# Designing a nanobody against HypA

The target is hydrogenase maturation factor HypA from Campylobacter jejuni.

Target sequence: MHELSIVESLIELCEENALNNKAYNVQEIYVKIGRLSGIEVDLFKRCFETFKENSNICKNAKLFIELAPLEILCLKCDQTSILEENVFKCPKCQSIEYKIIQGEDLHLMRLVMK

Starting nanobody, numbered sequentially: EVQLVESGGGLVQPGGSLRLSCAASGFTSGTNAMGWFRQAPGQEREFVALIKLSGGSTDYSDSAKGRFTISRDNAKNTVYLQMNSLKPEDTGVYFCAASTALSSTGRESSYNYWGQGTQVTVSS

Here is the predicted structure of the unmutated complex.
Amino acid sequence: MHELSIVESLIELCEENALNNKAYNVQEIYVKIGRLSGIEVDLFKRCFETFKENSNICKNAKLFIELAPLEILCLKCDQTSILEENVFKCPKCQSIEYKIIQGEDLHLMRLVMK
Amino acid sequence: EVQLVESGGGLVQPGGSLRLSCAASGFTSGTNAMGWFRQAPGQEREFVALIKLSGGSTDYSDSAKGRFTISRDNAKNTVYLQMNSLKPEDTGVYFCAASTALSSTGRESSYNYWGQGTQVTVSS
Repeated sequence: MHELSIVESLIELCEENALNNKAYNVQEIYVKIGRLSGIEVDLFKRCFETFKENSNICKNAKLFIELAPLEILCLKCDQTSILEENVFKCPKCQSIEYKIIQGEDLHLMRLVMK
Repeated sequence: EVQLVESGGGLVQPGGSLRLSCAASGFTSGTNAMGWFRQAPGQEREFVALIKLSGGSTDYSDSAKGRFTISRDNAKNTVYLQMNSLKPEDTGVYFCAASTALSSTGRESSYNYWGQGTQVTVSS
């Protein structure tokens, strides 16, 4: 269960942050999920809501999710672009030779703690 | 905000050693890894090494394994790259980077914060 393993890692990271900042409760968790992260957002949310109950620090946390755009650097025209869904080429020069510069990961962006 | 300042670059002969330092400040609550990347002239920036800030686990590129060691001084909030047995192929600008990605990897796209770079030149 890929999403459960990721949720376990997220909760663990939030707990470490809370302890390092001498907080006893995480109220809000802000994450950014990349389009190419391989994460099913609805399943991730359900896994989080279930698994957070096992964490005294995170059990009352509200999760906020932003979907990150797929951003590329075109290796032919050296321009950065954001790719729309079902587009796999540079929108400026139509090259398929590009590298991804954003959109492959889940990022922990911000925590609200007390 | 996160600020990363590299130091320790220079000119060294093949077979020599160099220690790079990265002084970090302003980490956000989501920052969980630091790493080193390098860029030779005309080449794309490539992964060298990373260290996770919690637990201290490390990972290296194939070219760095066995020669380079990444380490961290928590008291100084500083990350180091010890480079031994240096080769001309190691020449380039070395960048310190930091990541908020939950699954830290060697992918450049996982890193949100970058230093200005420090030059390493390996030549006789």

Every structure here is modeled, and every binding outcome is a prediction rather than a measurement.

## CDR1 and CDR3 position 103

What does S29F, written S29->F, do in the candidate S29->F + A33->V + S103->T? Binder S29 bonds through its backbone to target N17 and touches L111, binder A33 has no steady contact, and binder S103 grazes target D105.

Result: Predicted affinity is essentially unchanged, so the starting design remains the baseline. F29 adds packing against target N17, N21 and M113, and T103 hydrogen-bonds to target D105 and the L106 backbone. Lost contacts with target K99 and I101 may offset this.

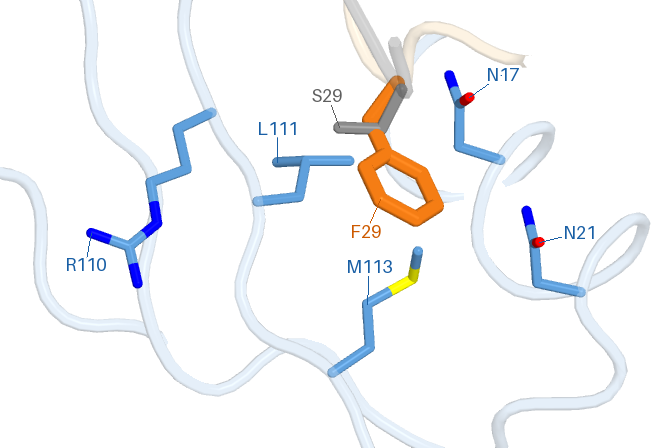
S29->F near target N17, N21, L111 and M113, with the old side chain gray, the new orange and the target blue. The close-ups each come from a single predicted structure, whose polar contacts are dashed; some don't hold up in repeat predictions, and the text doesn't count them.

How does S29->F + S103->T + G106->R fare, where binder G106 has no regular partner?

Result: Again, predicted binding is similar. F29 lies along target M109 to L111, T103 forms the same bonds, and R106 stays free. The same two target contacts disappear.

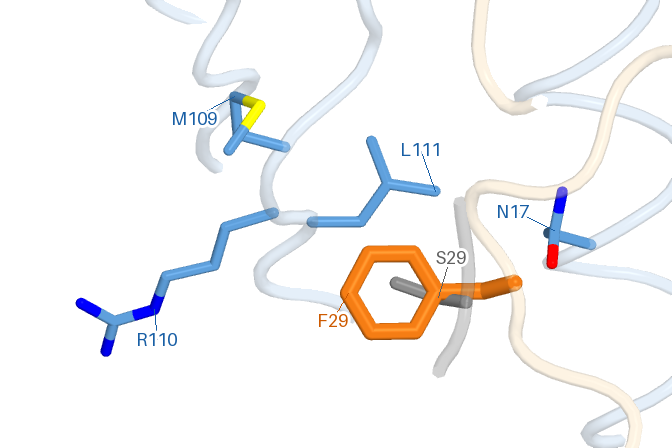
S29->F beside target N17, M109, R110 and L111.

What about G30->V + A33->V + S103->T, given that binder G30 only brushes target L108?

Result: This candidate is predicted to bind better and becomes the baseline. V30 covers target L108, M109 and R110, T103 makes its two bonds, and V33 has no steady contact. Valine plausibly supplies nonpolar surface that glycine lacks, though no replacement is isolated.

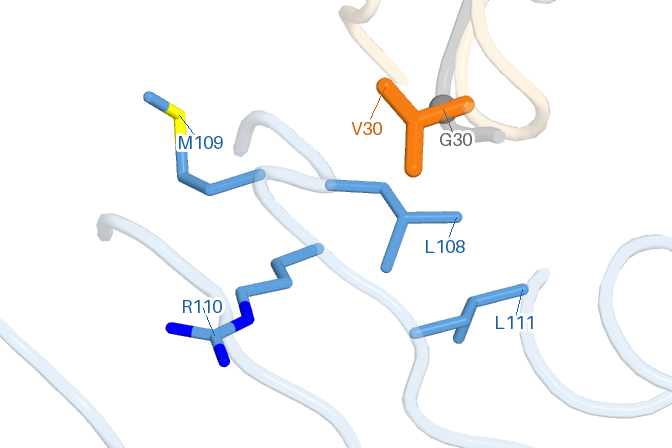
G30->V beside target L108 to L111.

What does S29->F do alone, now that the serine both bonds to and rests against target N17?

Result: Predicted affinity holds level, and serine stays. F29 occupies target L108 to L111 while binder V30 leaves that strand, suggesting that one side chain merely substitutes for another.

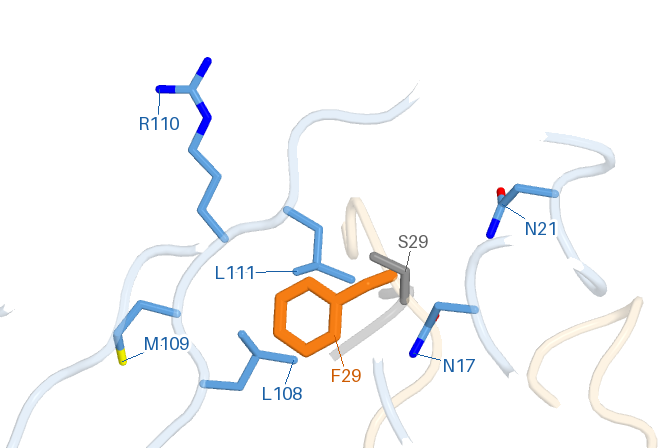
S29->F with target N17, N21 and L108 to L111.

## The target helix and neighboring strand

What follows from S54->K + L102->Y + E108->S? Binder S54 hydrogen-bonds to target E16, and binder E108 skims target K99. Binder L102 nestles against target I6, L10 and L106, pairing backbones with L106.

Result: The predicted loss is large. Y102 adds target S9 and L13 but loses the backbone pairing, and K54 trades its bond for contact with target L13. Tyrosine may be too bulky here, although the other replacements could contribute.

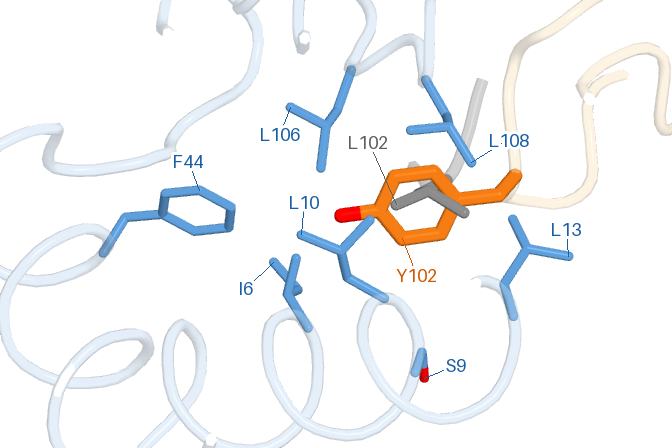
L102->Y among target I6, S9, L10, L13 and L106.

How does S54->A fare, removing the hydroxyl that bonds to target E16?

Result: Predicted affinity increases slightly, and A54 enters the baseline. It sits against target E12, L13 and E16. Close packing on this helix may be worth more than a hydrogen bond that competes with water.

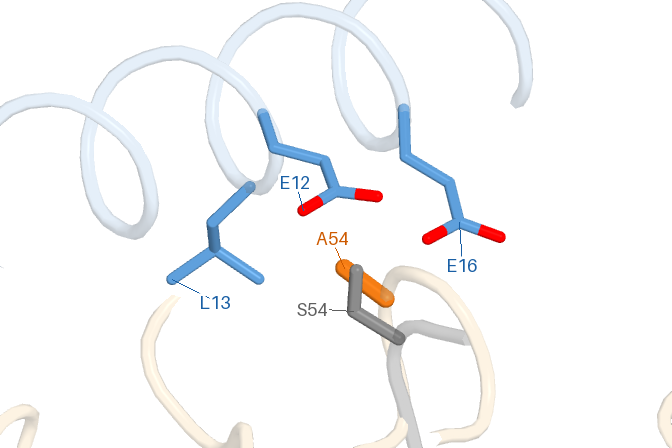
S54->A beside target E12, L13 and E16.

Does S104->K matter, at a serine that only grazes target D105?

Result: There is no clear predicted change, so the baseline stands. Lysine also stays marginal, forming no salt bridge with target D105. Binder K52 gains bonds to target S9 and E12 without evident benefit.

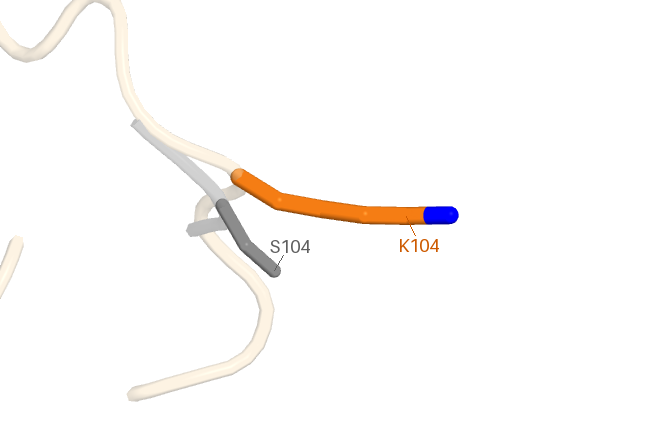
S104->K, with no target residue near enough to draw.

What happens with V30->A, which shortens the side chain lying on target L108, M109 and R110?

Result: The candidate is predicted to bind about equally well, and valine stays. Alanine retains target L108 and M109 while binder S29 picks up target L111, so a small nonpolar group appears sufficient.

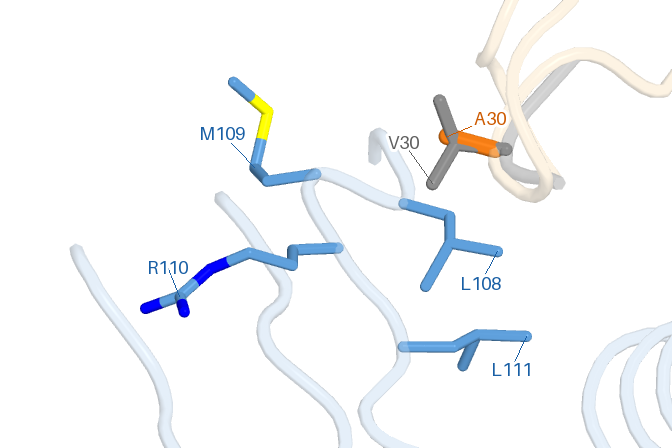
V30->A beside target L108 to L111.

## CDR3 along the target strand

What is the effect of L102->W, at the leucine touching target I6, L10 and L106?

Result: Predicted affinity is far lower. Tryptophan keeps the backbone pairing and reaches further, to target V31 and F44, while binder A54 and A101 lose packing. The large ring probably disturbs the surrounding fit, so more contacts need not help.

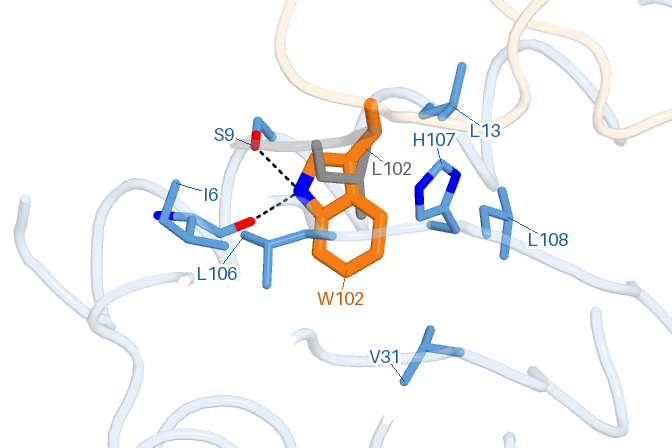
L102->W among target I6, S9, L13, V31 and L106.

And A101->H, where alanine touches target D105 and bonds through its backbone to target H107?

Result: This replacement is predicted to impair binding severely. The modeled complex has no reliable arrangement, so new contacts cannot be read. There may simply be no room for a ring.

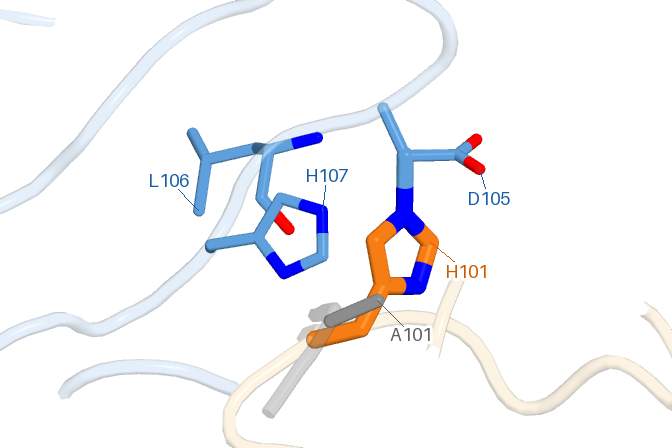
A101->H with target D105, L106 and H107.

How does V30->A + T100->H + R107->V compare? Binder V30 covers the target strand, binder T100 bonds to target H107 and the L108 backbone, and binder R107 forms salt bridges with target E104 and D105.

Result: It is predicted to bind worse. The nanobody docks differently, with A30 and H100 lacking steady contacts and V107 meeting target L108. Losing polar anchors plausibly lets it shift, though their separate roles are unresolved.

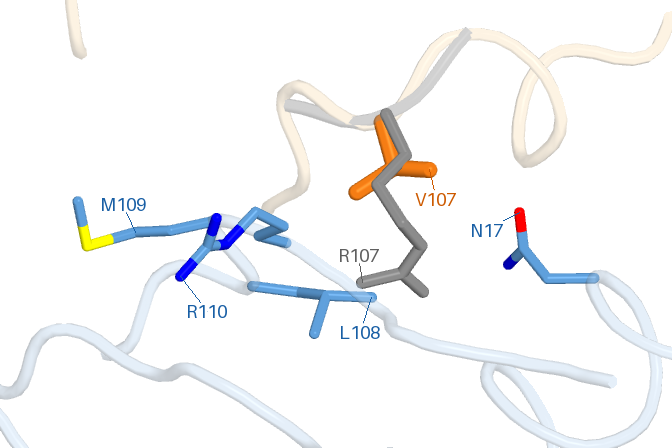
R107->V near target N17 and L108 to R110, with the old binder overlaid on the new pose.

What comes of L102->I + E108->W + S109->Y + N112->H? Binder L102 sits between the target's helix and strand, and binder S109 bonds to target E104. Binder E108 has no steady partner, and binder N112 brushes target H107.

Result: Predicted affinity decreases sharply. I102 keeps the backbone pairing but loses target I6, and binder T103 loses its bond to target L106, although W108 and Y109 both reach target K99. Isoleucine's branching near the backbone may fit poorly, but the other replacements cloud the cause.

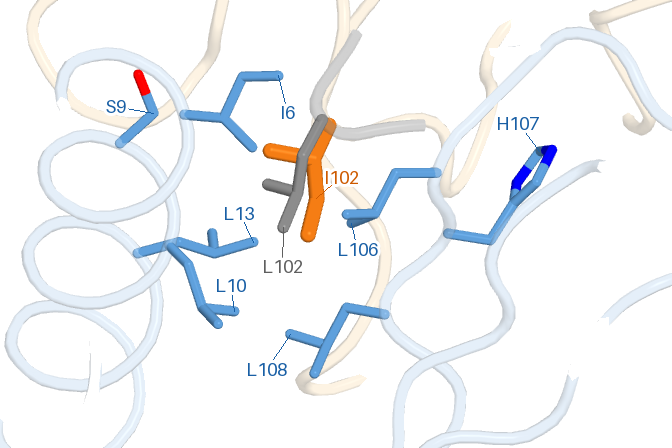
L102->I among target I6, L10 and L106 to L108.

## Contacts across the three loops

What does S29->M + V30->L + T100->M + S110->K do? In the baseline, these residues meet target N17, L108 to R110, H107 and L108, and D105, respectively.

Result: The candidate is predicted to bind much worse. M29 takes over the strand, while L30 moves to target E16, N17 and N20. Binder positions 100 and 101 both lose bonds to target H107. That loss and the rearranged CDR1 may outweigh K110's salt bridge with target D105.

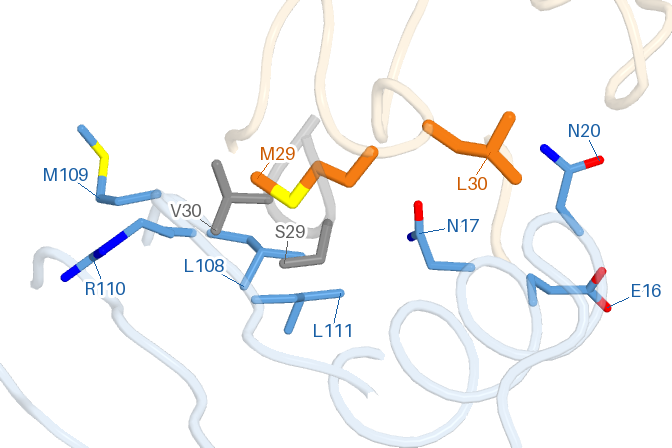
V30->L + S29->M near target E16, N17, N20 and L108 to L111, with the old binder overlaid on the new pose.

Where does V30->G + L53->W + A54->S + T103->S lead? Binder V30 and A54 rest on the target's strand and helix, and binder L53 skims target E16. Binder T103 touches target I39 and bonds to D105 and L106.

Result: A large predicted loss follows. G30 and S103 scarcely reach the target, W53 remains peripheral, and S54 bonds to target E12 and E16. Undoing three adopted replacements together probably strips away useful packing and the threonine's bonds.

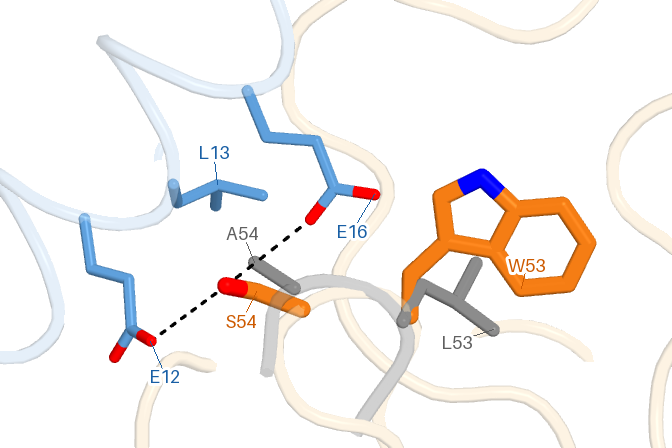
A54->S + L53->W beside target E12, L13 and E16.

How does S29->F + T31->I + L53->W + G106->R fare? Binder S29 contacts target N17, binder T31 and L53 graze target L13 and E16 respectively, and binder G106 is free.

Result: Predicted affinity is slightly higher, making this the baseline. F29 keeps the backbone bond to target N17 and reaches N21 and M113, while W53 leans on target L13. Binder K52 and N74 gain bonds to target S9 and E16, whereas I31 and R106 make little or no contact. Aromatic packing may help, but earlier candidates with F29 or W53 show no gain, so credit stays with the combination.

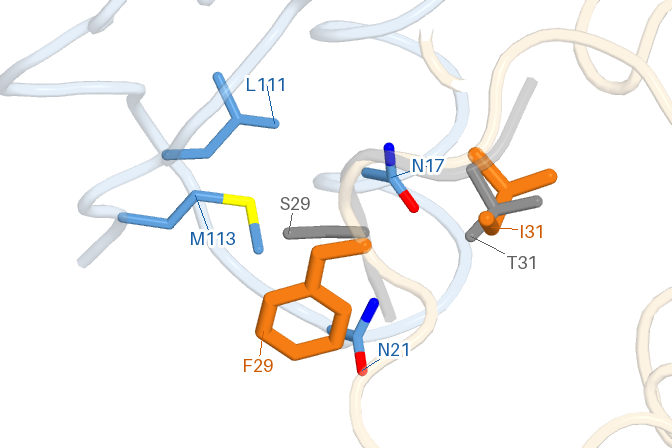
S29->F + T31->I near target N17, N21, L111 and M113.

## The whole interface

The best design carries S29->F + G30->V + T31->I + A33->V + L53->W + S54->A + S103->T + G106->R. It is predicted to bind far better than the start, with a confidently modeled interface.

Final sequence: EVQLVESGGGLVQPGGSLRLSCAASGFTFVINVMGWFRQAPGQEREFVALIKWAGGSTDYSDSAKGRFTISRDNAKNTVYLQMNSLKPEDTGVYFCAASTALTSTRRESSYNYWGQGTQVTVSS

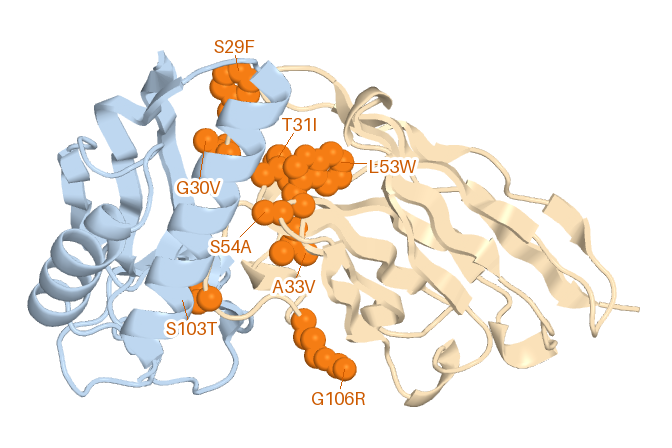
The final complex, with the target pale blue, the binder pale orange and side chains differing from the start as orange spheres.

The predictions favor a CDR3 that pairs backbones with target L106 and L108, using threonine at binder position 100, a small alanine at 101, leucine at 102 and threonine at 103. Binder R107, S109 and S110 supply charged and polar partners for the target's acidic E104 and D105.

Around this core, they favor small nonpolar side chains at binder positions 30 and 54, and accommodate aromatics at 29 and 53 in combination. They argue against rings at 101 or 102 and, less certainly because the replacements come in groups, against isoleucine at 102 or giving up the polar anchors T100 and R107.